User: A lone tryptophan sits in a loop beside methionine-rich strands on my target, a bacterial VOC domain-containing protein. What does this site want from a 63-residue minibinder?

Target: MANALNWFEIPVTNFERAKGFYEKVLGVAIETMVMGPLTMGMLSSDPQAVGGAIVQGDGGSPSQTGTLVYLNGGDDLAPMLARAEQAGGSVVVPKTEIGNDFGFFAHFMDTEGNKVGLHSMK

Starting binder: MSEYDRMYDEVLRAVKRNASREEIERLGNEYYDYAKANGKSEEVTLLRLPMVPLAVWLNRRAQ

Expert: The binder meets it with helices 2 and 3. All structures and binding effects here come from computed models of the complex, with nothing measured. Each mutant is compared with the parent, the best binder so far.

User: What happens with L49E and M51L?

Expert: In helix 3, Leu49 rests on the target's Met35, while Met51 has no steady contact. The pair is predicted to impair binding, and no reliable pose emerges. A charge against methionine may be unfavorable, though the two replacements are not separated.

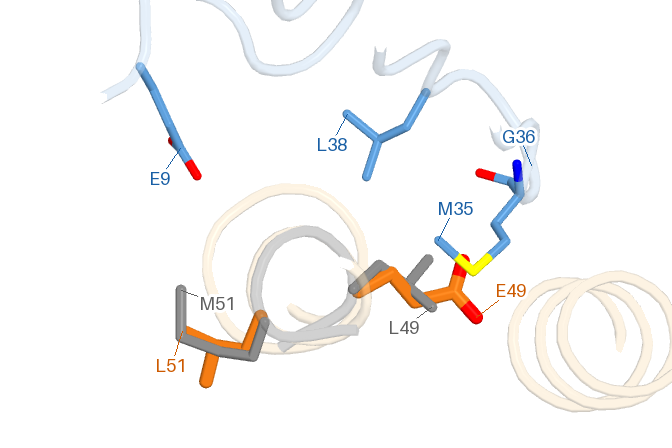
L49E and M51L near target Met35 and Leu38, with old side chains gray, new ones orange and target residues blue. The close-ups each come from a single predicted structure, whose polar contacts are dashed; only those that persist from model to model count as bonds in the text.

User: And P50R?

Expert: Pro50, in helix 3, touches the target's Leu38 and Met40. Predicted affinity increases, and this mutant becomes the parent. Arg50 keeps both contacts and adds salt bridges to the target's Glu9 and Asp58. Its long side chain probably suits a hydrophobic patch bordered by acids.

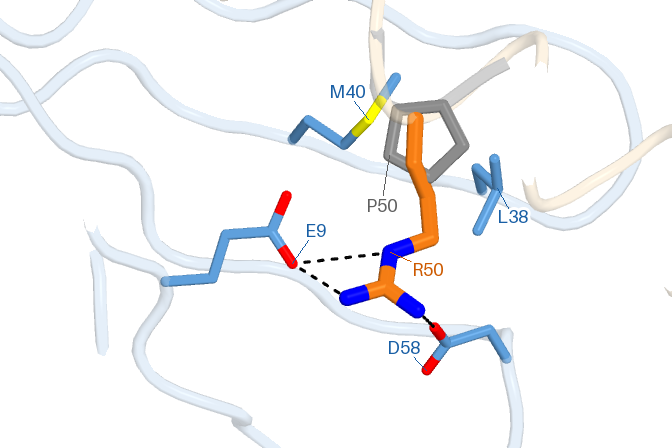
P50R among target Glu9, Leu38, Met40 and Asp58.

User: What about G28I with R61E?

Expert: Gly28, in helix 2, grazes the target's Met35; Arg61, in helix 3, lies against the target's Pro47 and hydrogen-bonds to its backbone. This mutant is far less likely to bind, by the model, and cannot be placed with confidence. Isoleucine may crowd the interface, and glutamate cannot donate arginine's hydrogen bond; either could be responsible.

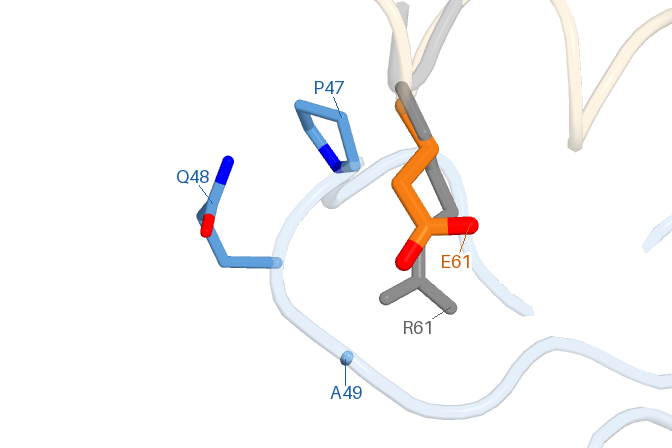
R61E beside target Pro47, Gln48 and Ala49.

User: What does E25D do?

Expert: Glu25, in helix 2, touches the target's Met33 and hydrogen-bonds to its Val34 backbone. Predicted affinity is about the same, so the parent stays. Aspartate keeps both interactions, suggesting that the extra length is dispensable.

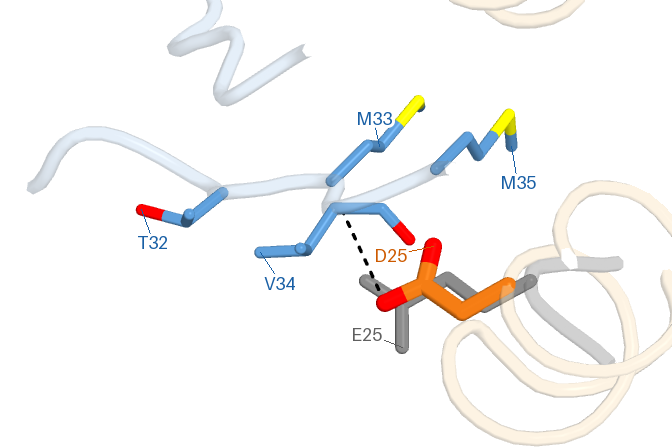
E25D beside target Met33 and Val34.

User: And G28V with Y32A?

Expert: Gly28 only brushes the target's Met35, while Tyr32, also in helix 2, covers the target's Gly36 and Pro37. The pair is expected to hurt binding. Val28 packs against Met35, but Ala32 hardly reaches Gly36. The binder's Arg21 loses its salt bridge to target Glu31, and its Ile24 and Glu25 leave target Met33. Either losing the ring or shifting the helix could explain this.

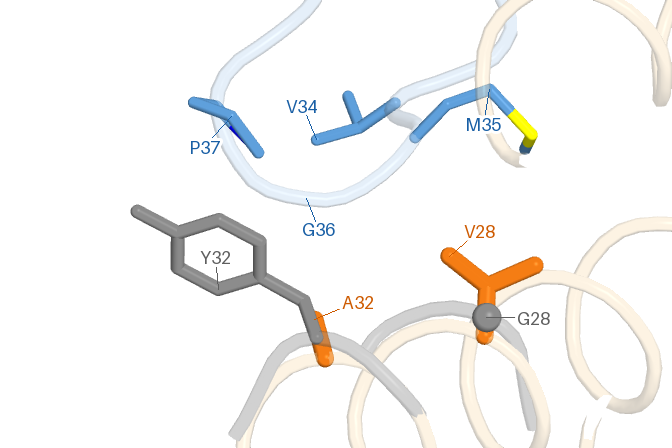
G28V and Y32A near target Met35, Gly36 and Pro37.

User: How do L49F and R61V fare?

Expert: Leu49 contacts the target's Met35, and Arg61 holds the target's Pro47. Predicted affinity is far lower, with no dependable pose. Phenylalanine may be too bulky, and valine's side chain cannot hydrogen-bond, but their separate effects are unknown.

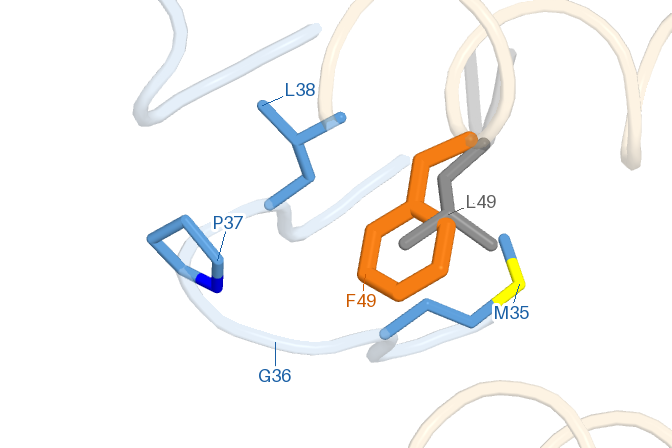
L49F near target Met35 and Leu38.

User: What about W57H?

Expert: Trp57, in helix 3, lies against the target's Trp7 and its loop residues Pro47, Ala49, Val50 and Gly51. The replacement is predicted to improve binding and is carried forward. His57 still touches Trp7 and Pro47 and hydrogen-bonds to the Ala49 backbone. The binder's Arg61 also bonds to that backbone, and its Arg60 reaches Pro47. A smaller, polar ring may let the loop settle against the helix.

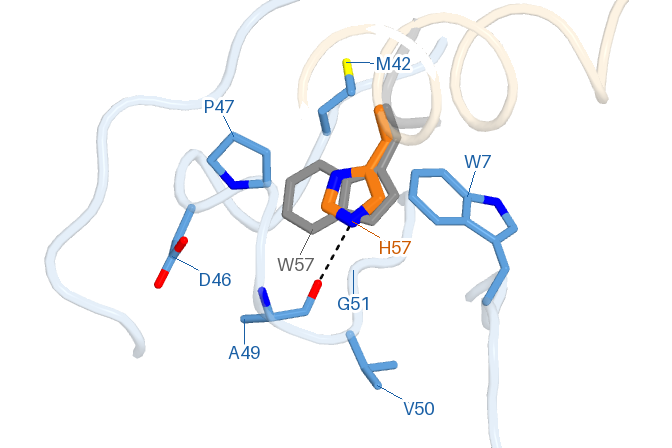
W57H among target Trp7, Pro47 and Ala49.

User: And Y32P with R50P?

Expert: Tyr32 covers the target's Gly36 and Pro37; Arg50 forms a salt bridge with target Glu9 and touches Leu38 and Asp58. Predicted affinity decreases sharply. Pro32 keeps only Gly36, and Pro50 touches target Leu38 and Met40 with no salt bridge. Undoing the earlier gain probably contributes, and proline may also distort helix 2.

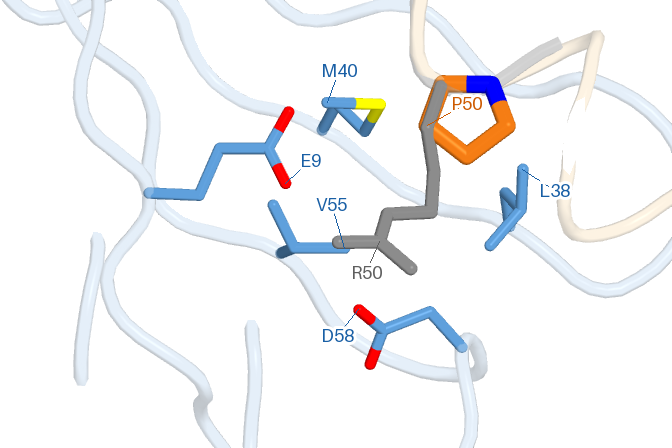
R50P among target Glu9, Leu38, Met40 and Asp58.

User: What does L54S do?

Expert: Leu54, in helix 3, leans on the target's Trp7. Predicted binding is essentially unchanged, and leucine stays. Serine still touches Trp7, so a large side chain seems unnecessary for that contact.

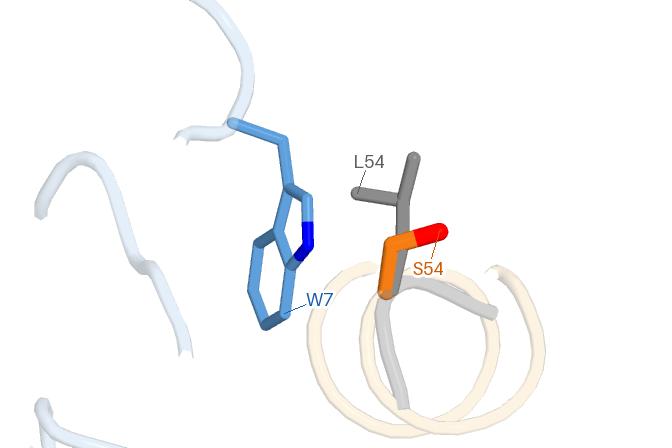
L54S beside target Trp7.

User: How about E25F?

Expert: Glu25 contacts the target's Met33 and Val34 backbone. Predicted affinity is lower. Phe25 touches target Met33 and Met35 without the hydrogen bond, while the binder's Arg21 and Ile24 lose Met33. The rigid ring may displace its neighbors.

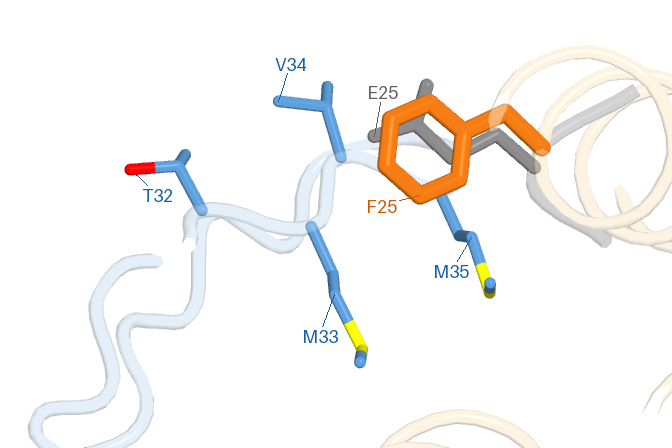
E25F beside target Met33, Val34 and Met35.

User: And R21G?

Expert: Arg21, in helix 2, rests on the target's Glu31 and Met33. The mutant is about as likely to bind, by the model, and is not kept. Gly21 makes no steady contact and the binder's Ile24 loses Met33, suggesting that this edge contributes little.

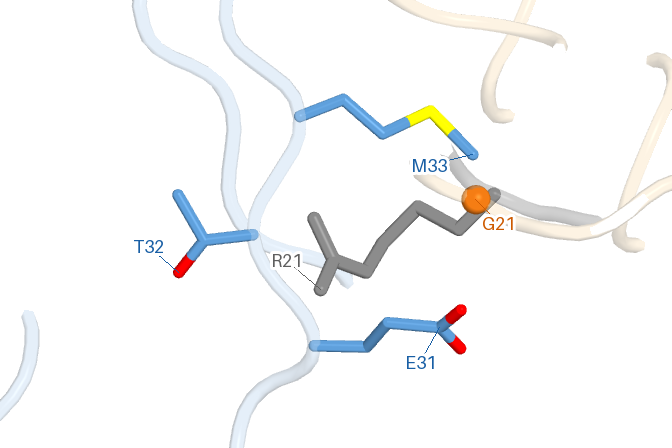
R21G near target Glu31 and Met33.

User: What happens with R21L and L54F?

Expert: Arg21 touches the target's Glu31 and Met33, and Leu54 touches its Trp7. Predicted affinity is higher, and both replacements join the parent. Leu21 keeps the Glu31 contact, while Phe54 spans target Asn6 and Trp7. Broader aromatic packing is a plausible reason, but neither replacement can take the credit alone.

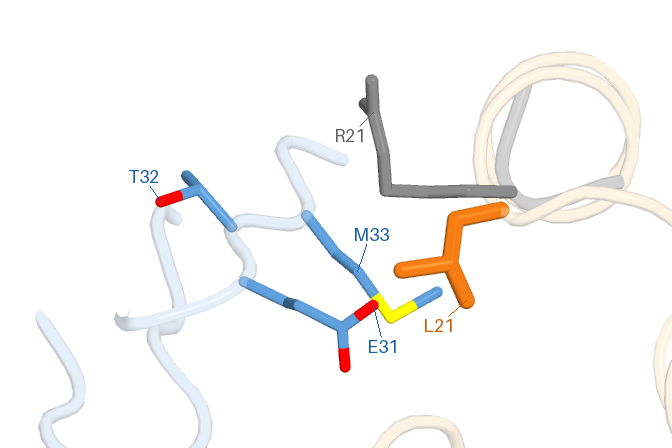
R21L near target Glu31 and Met33.

User: What about L49R?

Expert: Leu49 still sits on the target's Met35. The replacement is predicted to impair binding severely. Arg49 hydrogen-bonds to the Met35 backbone and touches both Met35 and target Leu38, but the binder's Leu46 loses target Pro37. Placing a charge among hydrophobic residues probably costs more than the new contacts repay.

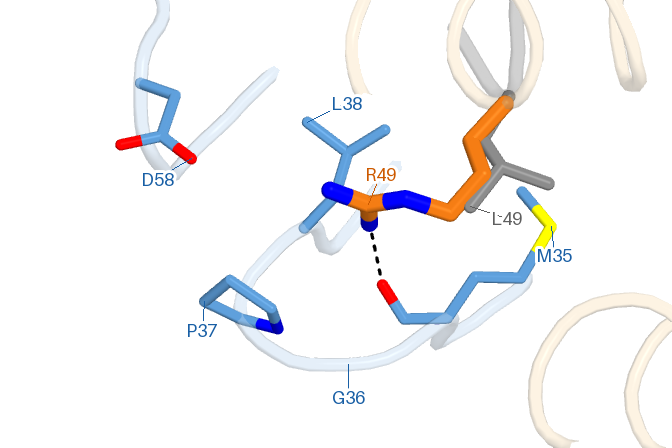
L49R among target Met35, Pro37 and Leu38.

User: And E25M?

Expert: In this parent, Glu25 touches the target's Val34 and bonds to its backbone. Predicted affinity holds steady, and glutamate stays. Met25 lies against target Met33 and Val34 without the hydrogen bond. Flexible packing may compensate, so losing that bond probably does not explain the phenylalanine result by itself.

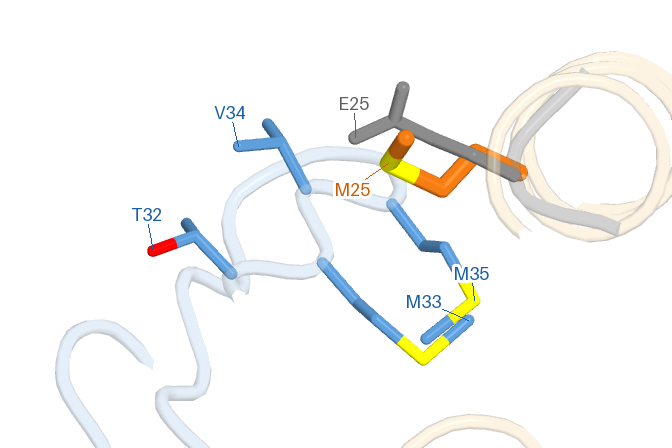
E25M beside target Met33 and Val34.

User: What does S2T do?

Expert: Ser2, in the binder's opening loop, has no steady target contact. The replacement is expected to neither help nor hurt, and is not kept. Threonine also stays clear of the target.

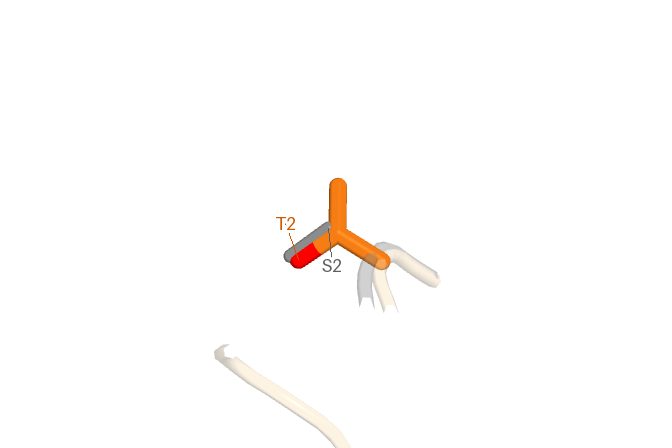
S2T, with no target residue close enough to draw.

User: How about R48K?

Expert: Arg48 is in helix 3 but makes no lasting contact with the target. Predicted binding is much the same, so the parent stands. Lysine makes none either and preserves the charge, which probably explains the tolerance.

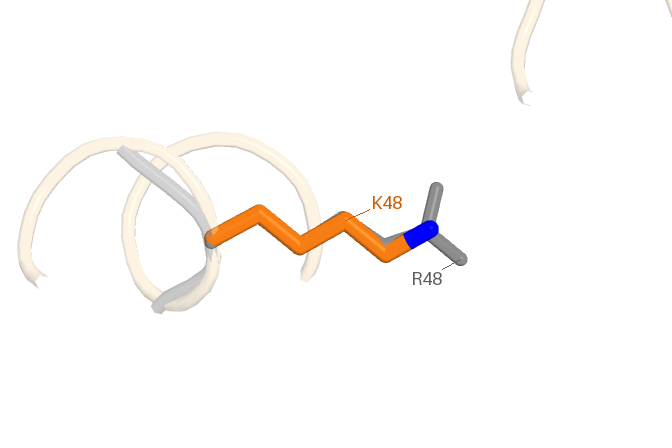
R48K, with no target residue in drawing range.

User: And E3R?

Expert: Glu3, in helix 1, lies away from the interface. Predicted affinity is about level, and glutamate remains. Arginine finds no target partner, so the charge reversal is probably too distant to matter.

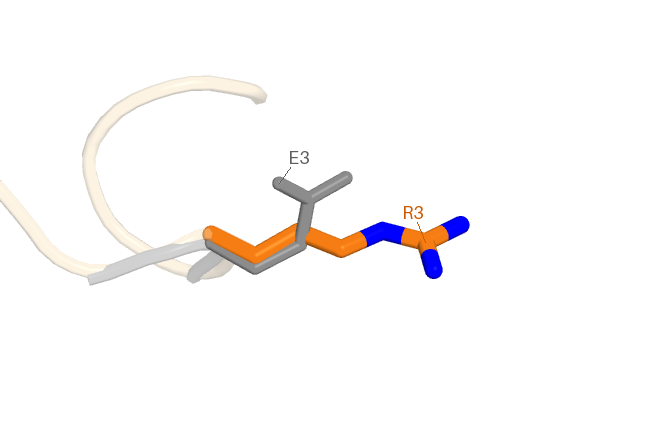
E3R, with no target residue near enough to show.

User: Which design is best overall?

Expert: It carries R21L, P50R, L54F and W57H. It is far more likely to bind than the starting binder, by the model, and its interface is predicted with confidence.

Final binder: MSEYDRMYDEVLRAVKRNASLEEIERLGNEYYDYAKANGKSEEVTLLRLRMVPFAVHLNRRAQ

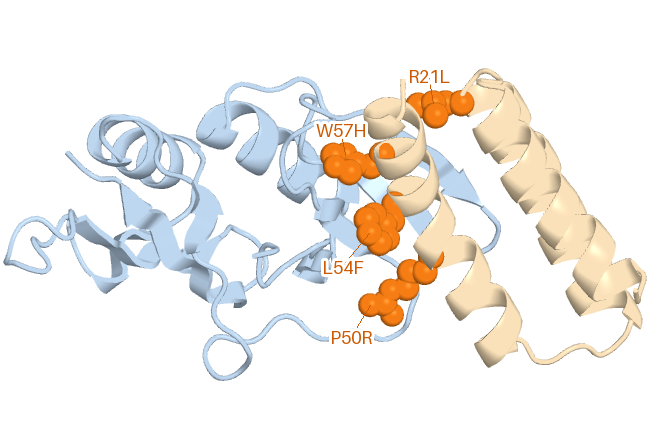
The final complex, with the target pale blue, the binder pale orange and side chains that differ from the start as orange spheres.

User: So what does this target want from a binder?

Expert: The predictions favor a hydrophobic center with polar contacts around it. The binder's Leu46, Leu49, Val52, Pro53 and Val56 cover the target's Met33, Met35, Pro37, Leu38, Met40 and Met42. Beside these, the best-supported choices are arginine at 50, reaching target Glu9 and Asp58, and histidine at 57, meeting target Trp7 and the Ala49 backbone. Phenylalanine at 54, against Trp7, is favored together with leucine at 21.

In helix 2, Asn29 bonds to the target's Val34 and Gly36 backbone, though no mutant tests it, and Tyr32 covers target Gly36 and Pro37. Binder position 25 accepts glutamate, aspartate or methionine. Toward the end of helix 3, Arg60 pairs with target Glu31, and Arg61 bonds to the target loop from Pro47 to Ala49.

The predictions disfavor a charge at binder position 49 and phenylalanine at 25. They also argue against enlarging Gly28 or replacing Tyr32 or Arg61, although that evidence comes only from paired replacements.